# Side-chain replacements in a minibinder against UreE

## The starting design

The starting design is an 81-residue minibinder that sets its second and third helices against the urease accessory protein UreE from Ruminococcus. All structures and effects on binding described here are computed, not measured.

Target sequence: MIAEKVIGNLAEITPSVELDTVKLDWFEAEKKRIRKTTTGGRDIGIAIDETLKDGDVIYLDDQLCVAVKLTSCPLLKIKVHTMQEMGRLCFEIGNRHLSLKISEDNVLIPHDAPTEKHLKNLGFSCESVIGRFDDFIVCKAHGHDHGHSHAHSHEHSHERS

Starting binder sequence: GLTPEDVDNMTEAQFRAFKRQFDADKRAFRATSPVASRAYMARLMELLNAYTRDPDGLRPAQLAELKRMMRDFLAWRAANQ

Predicted starting complex, target first:
């Protein structure tokens, strides 16, 4: 089957037909084209020009609903207490060309041991957590394309294992 | 295949196998089983989908209901094969 658009999200859609899922890591959710096997064993080609989110419905007919399931991954959670700290932290992360998720009192990034060491040396409070990495900001250094640079962070971490 | 006894401690692979068996046989189950009313089938699909989405998100009573319904189907299938 081929998925070419996001139809909706499981937060708003309650499927009355069989639900199947396609497991994606956060890197794969940024890709414009990817071929996967669903958890139900179905082959699916994904050709969608937007970043996929957990629960996004990408295929729906009268017998089957296929939705995205983002896998949990190792993340680094960095606590911040002031806007000045947030500004400095995001500057340091941006210089390393990493995607980041900003919340009111913390920043999440994909776990990277050299980055953790660097941020701890600068005095930031870092915690390793397992979680979904979605709704994040891609570093502008590669021209606002949501699909091109996430493979580097994931590949780098994978190569170090 | 998956037996009613396997349901209590089913693996992810066994759950996928159940869903394939259910998809193949659900019309016959609906047509021939005295328990398989329209409401029963809708509820079973709802619980299967909830488990597919998040196995840990079901309350204990919902999980017990799902497992009972899975055992009902598997017992029906064994009797009709």
């Amino acid at each position: 089957m081929i998925a070419e658009k996001v139809i909706g999200n499981l937060a708003e859609i309650t499927p009355s037909v069989e639900l199947d899922t396609v497991k994606l890591d956060w890197f794969e959710a940024e890709k414009k084209r990817i071929r996967k096997t669903t958890t139900g064993g179905r082959d699916i080609g994904i050709a969608i020009d937007e970043t996929l989110k957990d629960g996004d419905v990408i295929y729906l007919d009268d017998q089957l609903c296929v939705a995205v399931k983002l896998t949990s991954c190792p993340l680094l959670k960095i606590k911040v207490h002031t806007m000045q700290e947030m500004g400095r932290l995001c500057f340091e992360i941006g210089n390393r060309h990493l995607s980041l998720k900003i919340s009111e009192d913390n920043v999440l990034i994909p776990h990277d041991a050299p980055t953790e060491k660097h941020l701890k040396n600068l005095g930031f409070s870092c915690e390793s957590v397992i979680g979904r990495f979605d709704d994040f900001i891609v570093c502008k250094a590669h021209g606002h394309d949501h699909g091109h640079s996430h493979a580097h962070s994931h590949e780098h971490s994978h190569e170090r294992s | 295949g998956l037996t009613p006894e396997d349901v209590d401690n089913m693996t992810e692979a066994q759950f996928r196998a159940f869903k394939r068996q259910f998809d193949a046989d659900k019309r016959a189950f609906r047509a021939t089983s005295p328990v398989a009313s329209r409401a029963y089938m809708a509820r079973l699909m709802e619980l299967l989908n909830a488990y597919t989405r998040d196995p840990d998100g079901l309350r204990p009573a919902q999980l017990a209901e799902l497992k009972r319904m899975m055992r009902d189907f598997l017992a029906w299938r064994a009797a009709n094969q």

Target residues are always labelled as such, and all others belong to the binder. On helix 2, E12 forms a salt bridge with target K23, while R16 rests against target T39 and hydrogen-bonds to its backbone. K19 lies along target E18, pairs with its charge and hydrogen-bonds to the backbone of target L19. D23 sits near the like charge of target E18.

On helix 3, M45 leans on target V17 and E18. N49 hydrogen-bonds to the backbone of target P15, V17 and L19, and both N49 and T52 sit against target L19. R53 lies against target L10 and hydrogen-bonds to its backbone.

Each mutant is made from the running best and compared with it, beginning with this design.

## E12W/R20E

Carrying E12W/R20E, the binder is predicted to bind less well than the running best. E12 pairs with target K23 in the starting design, whereas R20 only grazes target G40. The mutant cannot be placed reliably on the target, so its contacts are unknown. Loss of the salt bridge is a plausible cause, but this pair does not separate the two replacements.

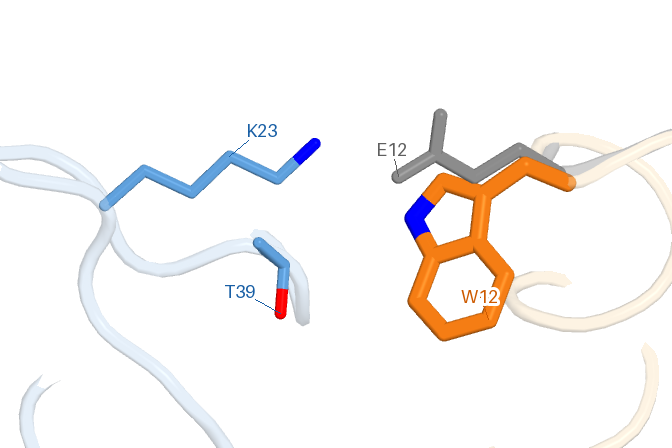
E12W is laid onto the earlier design's pose near target K23 and T39, with the old side chain gray, the new one orange and target residues blue. In every panel, a dashed line is a polar contact in that particular model; the text counts only contacts that most of the models share.

## M45I

The M45I mutant's predicted affinity for the target decreases. Methionine lies across target V17 and E18, and no dependable pose emerges with isoleucine. Both are hydrophobic, although isoleucine is shorter and branches close to the backbone. Shape may matter in this setting, but the contacts do not settle the cause.

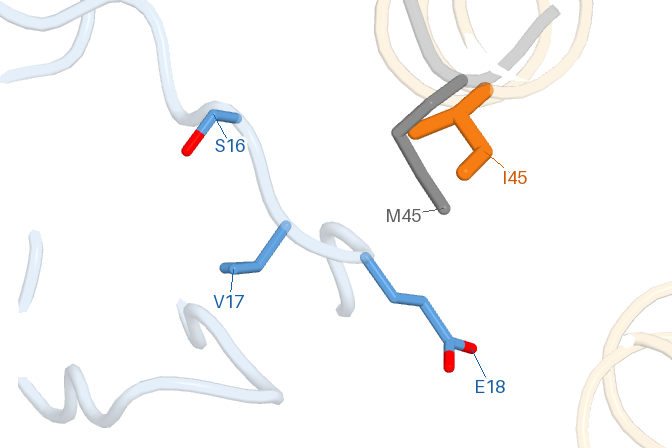
M45I is shown with target S16, V17 and E18.

## A17R

With A17R, interaction with the target is expected to be essentially unaffected. Neither alanine nor arginine keeps up a contact with the target from this spot on helix 2, which probably explains why so large a change in size and charge is tolerated. The replacement is not kept.

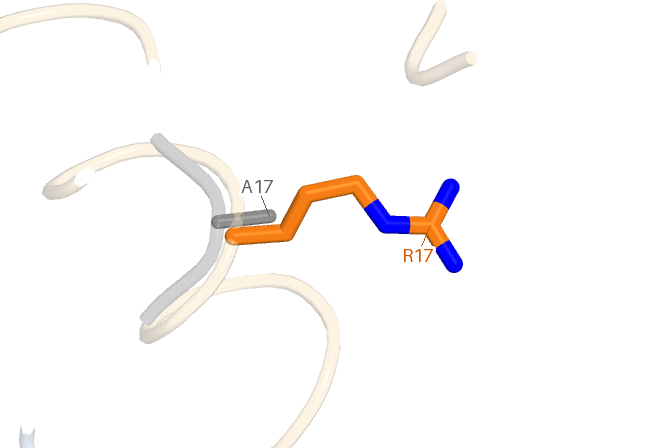
A17R is shown with no target residue near enough to draw.

## R16P

If R16P is made, the running best is predicted to remain the better binder. Arginine meets target T39 through packing and a hydrogen bond, while the mutant's placement is uncertain. Proline lacks the backbone NH that a helix uses for hydrogen bonding, so it may disturb helix 2 and the neighbouring interface residues.

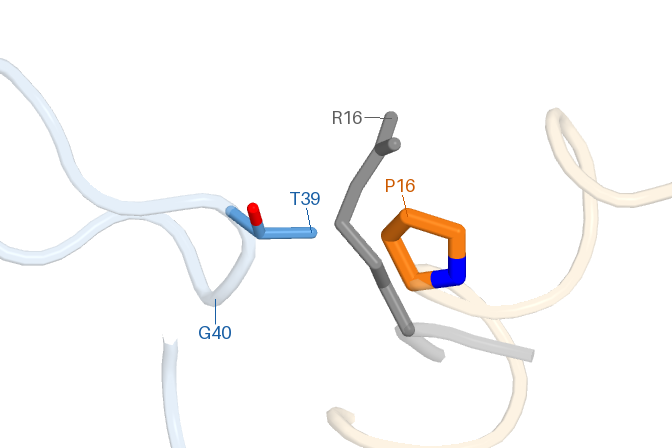
R16P is shown beside target T39 and G40.

## M45V/R53Y

Carrying M45V/R53Y, the binder is about unchanged in predicted binding. Where methionine presses on target V17 and E18, the smaller valine only brushes target S16 and V17. Tyrosine keeps arginine's packing against target L10 but loses the hydrogen bond there, gaining one to target D54 and a backbone hydrogen bond with target K69. A gain at one position may offset a loss at the other, or both may be neutral. Neither is carried forward.

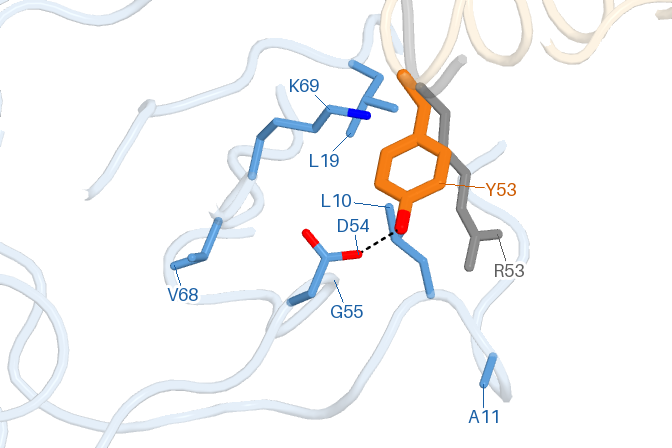
R53Y is shown among target L10, A11, L19, D54 and K69.

## E12W

The E12W mutant's computed affinity falls, and its position on the target is unresolved. Tryptophan is therefore unfavourable here even without R20E. A bulky, neutral ring cannot replace the charge pairing between glutamate and target K23, which suggests that this salt bridge helps to hold helix 2 in place.

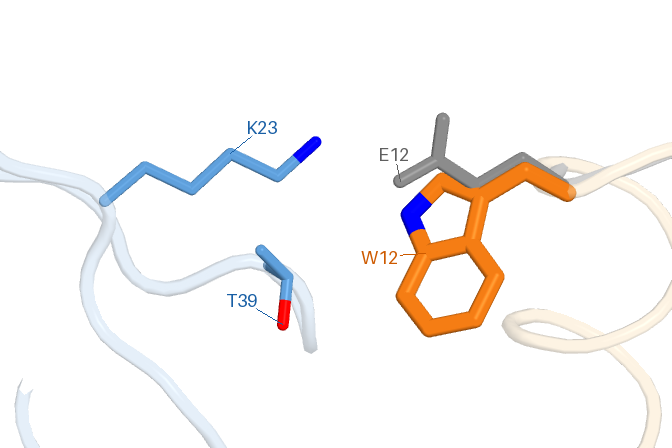
E12W is overlaid on the earlier design's pose, next to target K23 and T39.

## T52S

With T52S, interaction with the target is expected to be disfavoured. Threonine rests against target L19, and the serine mutant yields no trustworthy arrangement to compare. Serine keeps the hydroxyl but lacks the methyl group, so a small nonpolar contact with the leucine is probably what goes missing.

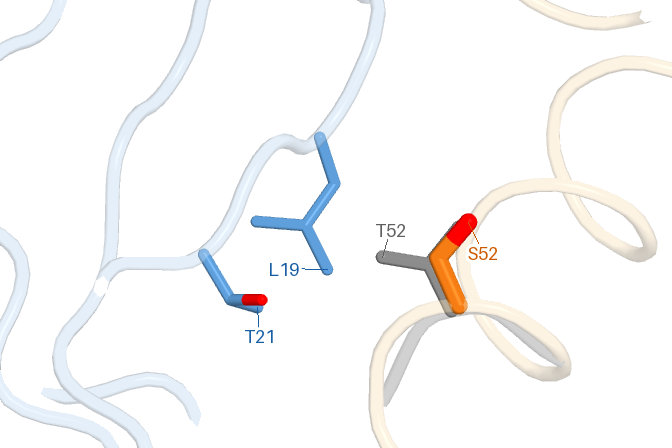
T52S is overlaid on the earlier design's pose, beside target L19 and T21.

## K19N

If K19N is made, the running best keeps the advantage in predicted binding. Lysine runs along target E18, forms a salt bridge with it and reaches the backbone of target L19. The mutant's contacts cannot be assigned. Asparagine can donate hydrogen bonds, but it is probably too short to reach this strand in the same way.

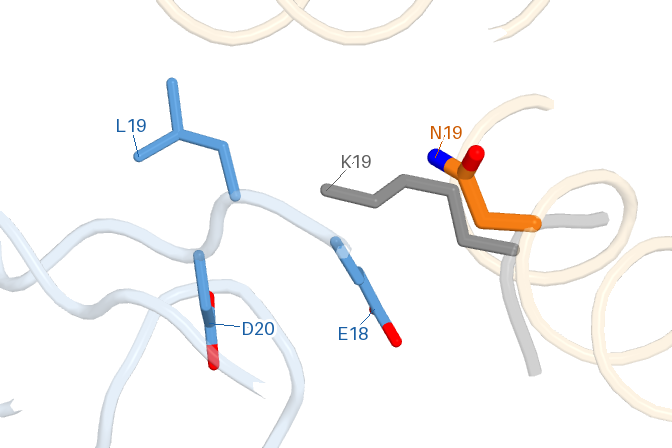
K19N is shown with target E18, L19 and D20.

## K19A

Carrying K19A, the binder is impaired in modelled binding, again without a reliable pose. Alanine suits a helix well, yet it offers neither a long chain to lay against target E18 nor a side-chain donor for the backbone of target L19. Together, the two replacements at position 19 suggest that lysine's reach matters.

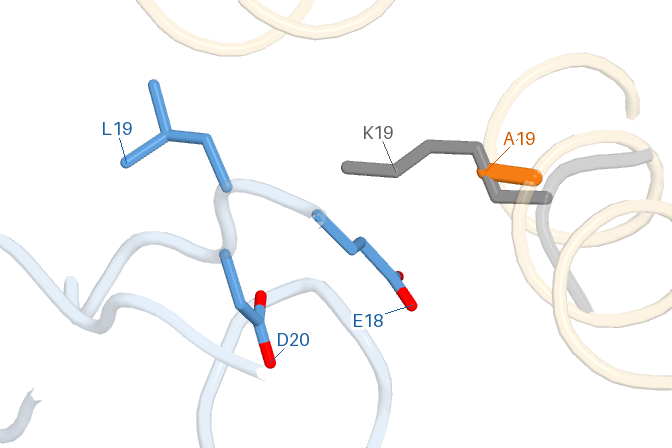
K19A is laid onto the earlier design's pose near target E18, L19 and D20.

## E12Y/T52R

The E12Y/T52R mutant's predicted affinity decreases. Tyrosine removes the charge that pairs with target K23, and arginine puts a long, charged side chain where compact threonine meets target L19. How the mutant would sit is unclear. Either replacement could be responsible, since both positions have already proved sensitive in the predictions.

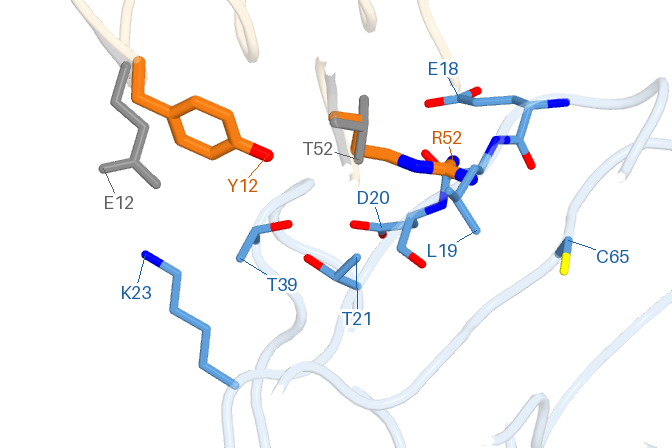
E12Y and T52R are laid onto the earlier design's pose, with target residues including L19, T21, K23 and T39.

## N49Y

With N49Y, binding is expected to be disfavoured. The asparagine amide can both donate and accept hydrogen bonds, which suits the backbone of target P15, V17 and L19. No convincing pose is found with tyrosine. Its ring probably cannot fit the same space, and its hydroxyl is unlikely to reproduce that network.

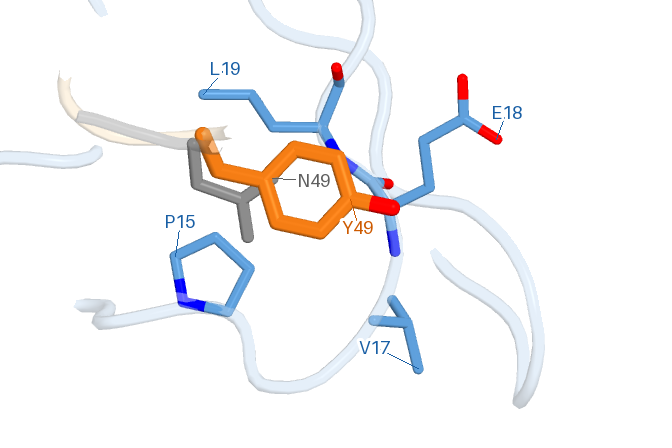
N49Y is overlaid on the earlier design's pose, against target P15, V17, E18 and L19.

## R16N

If R16N is made, the running best is predicted to be outperformed. Asparagine barely reaches target T39, giving up arginine's packing and its hydrogen bond to the backbone there. Elsewhere, K19 loses its salt bridge with target E18. These losses do not explain the gain, but they imply that neither the arginine contacts nor that salt bridge is essential. R16N is carried forward in the new running best.

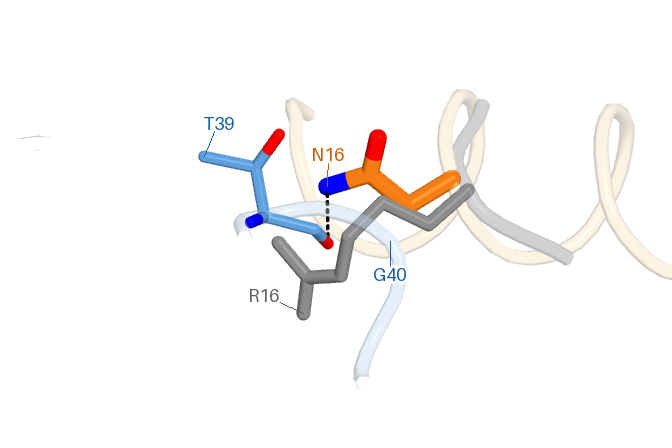
R16N is shown beside target T39 and G40.

## N49R/R53L

Carrying N49R/R53L, the binder is predicted to bind far less well than the running best, and it has no well-defined placement. The pair removes both the amide that bonds to the backbone of target P15, V17 and L19 and the arginine that bonds to the backbone of target L10. Given N49Y, losing the asparagine is a likely contributor, although the share due to R53L is unknown.

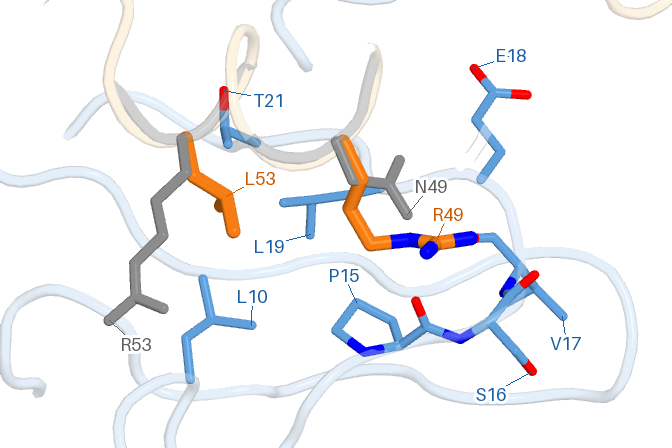
N49R and R53L are laid onto the earlier design's pose, with target residues including L10, P15, V17 and L19.

## D23F

The D23F mutant's predicted affinity increases greatly. Aspartate holds a negative charge close to target E18, whereas phenylalanine packs against that residue. The replacement probably helps both by removing repulsion and by covering the nonpolar methylene groups of the glutamate. M45 loses its contact with target E18 but stays against target V17. D23F joins R16N in the running best.

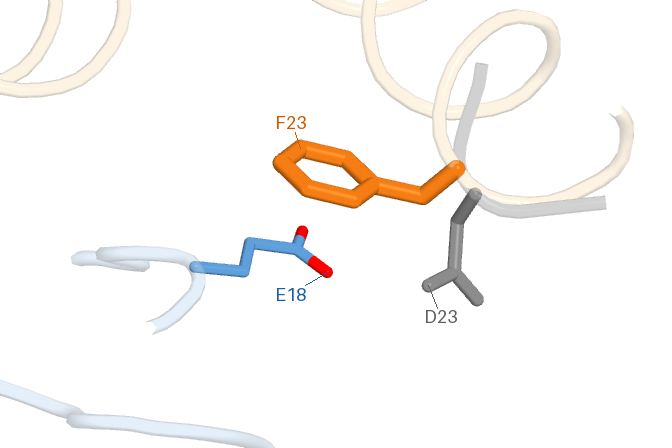
D23F is shown next to target E18.

## N16L/M45I

With N16L/M45I, interaction with the target is expected to be favoured. Leucine settles against target T39, which asparagine only skims, and isoleucine preserves methionine's contact with target V17. A better nonpolar fit to the threonine's methyl group is a reasonable explanation, but N16L is never tested alone. M45I by itself lowers predicted binding in the starting design, so here it may be a cost that is outweighed, or it may fit better with F23 present. Both replacements are carried forward.

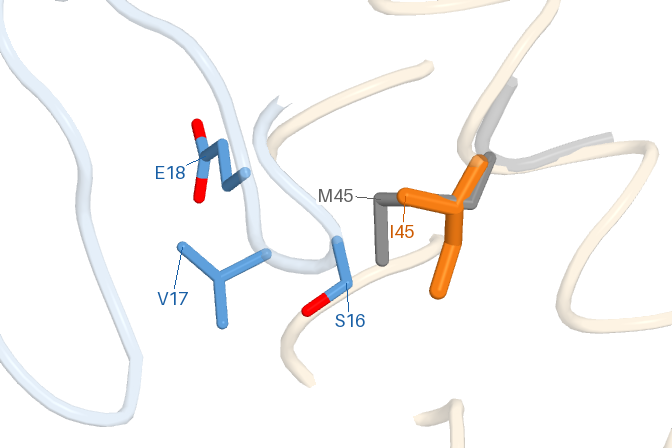
M45I is shown with target S16, V17 and E18.

## F23E

If F23E is made, the running best is predicted to remain the better binder by a wide margin. Glutamate still lies against target E18, as phenylalanine does, but it brings back a negative charge beside it. Contact alone thus seems insufficient, and the results for both acidic residues point to repulsion. F23 stays.

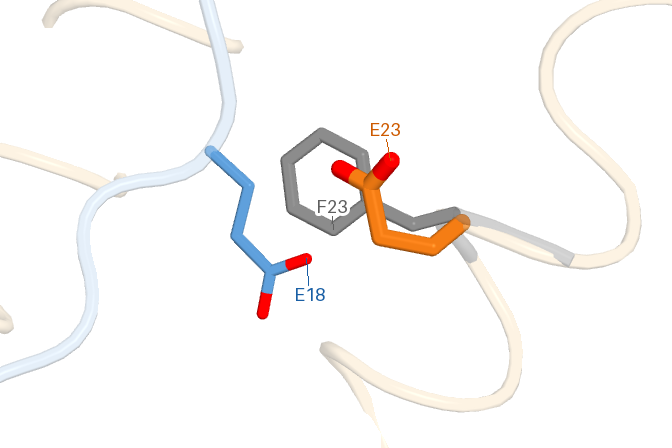
F23E is shown next to target E18.

## R16L/D23F/M45I

The best design overall differs from the start by R16L/D23F/M45I. It is predicted to bind far better than the starting design, and its interface is modelled with confidence.

Final binder sequence: GLTPEDVDNMTEAQFLAFKRQFFADKRAFRATSPVASRAYMARLIELLNAYTRDPDGLRPAQLAELKRMMRDFLAWRAANQ

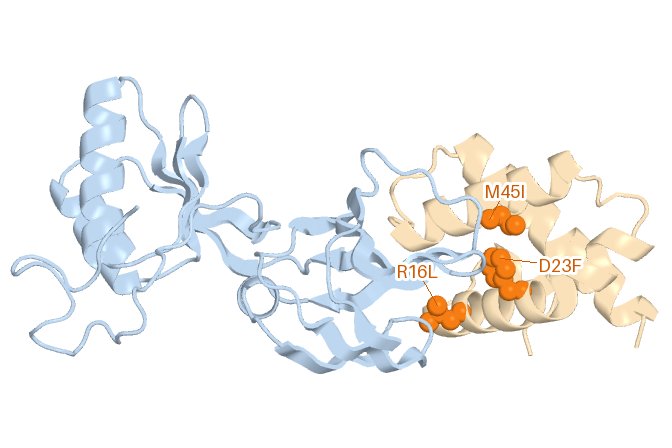
The whole final complex is shown with the target pale blue, the binder pale orange and the side chains that differ from the start as orange spheres.

## What this target wants from a binder

The predictions favour a binder that hydrogen-bonds to the target's backbone from P15 to L19 and surrounds those bonds with close packing. On helix 3, this means a small amide, N49, facing that backbone and a compact threonine, T52, against target L19. Position 45 supplies a hydrophobic contact with target V17, although isoleucine is not shown to be better than methionine. R53 covers target L10, and tyrosine is tolerated there, at least alongside M45V.

On helix 2, the predictions favour an acidic residue at 12 opposite target K23, and a long lysine at 19 that reaches the backbone of target L19. Leucine at 16 provides packing on target T39. The largest predicted gain comes from putting a neutral, aromatic phenylalanine at 23 against target E18.

Above all, the predictions argue against a negative charge at position 23. They also disfavour aromatic rings at 12, proline at 16, short side chains at 19, bulky ones at 49 and trimming threonine to serine at 52.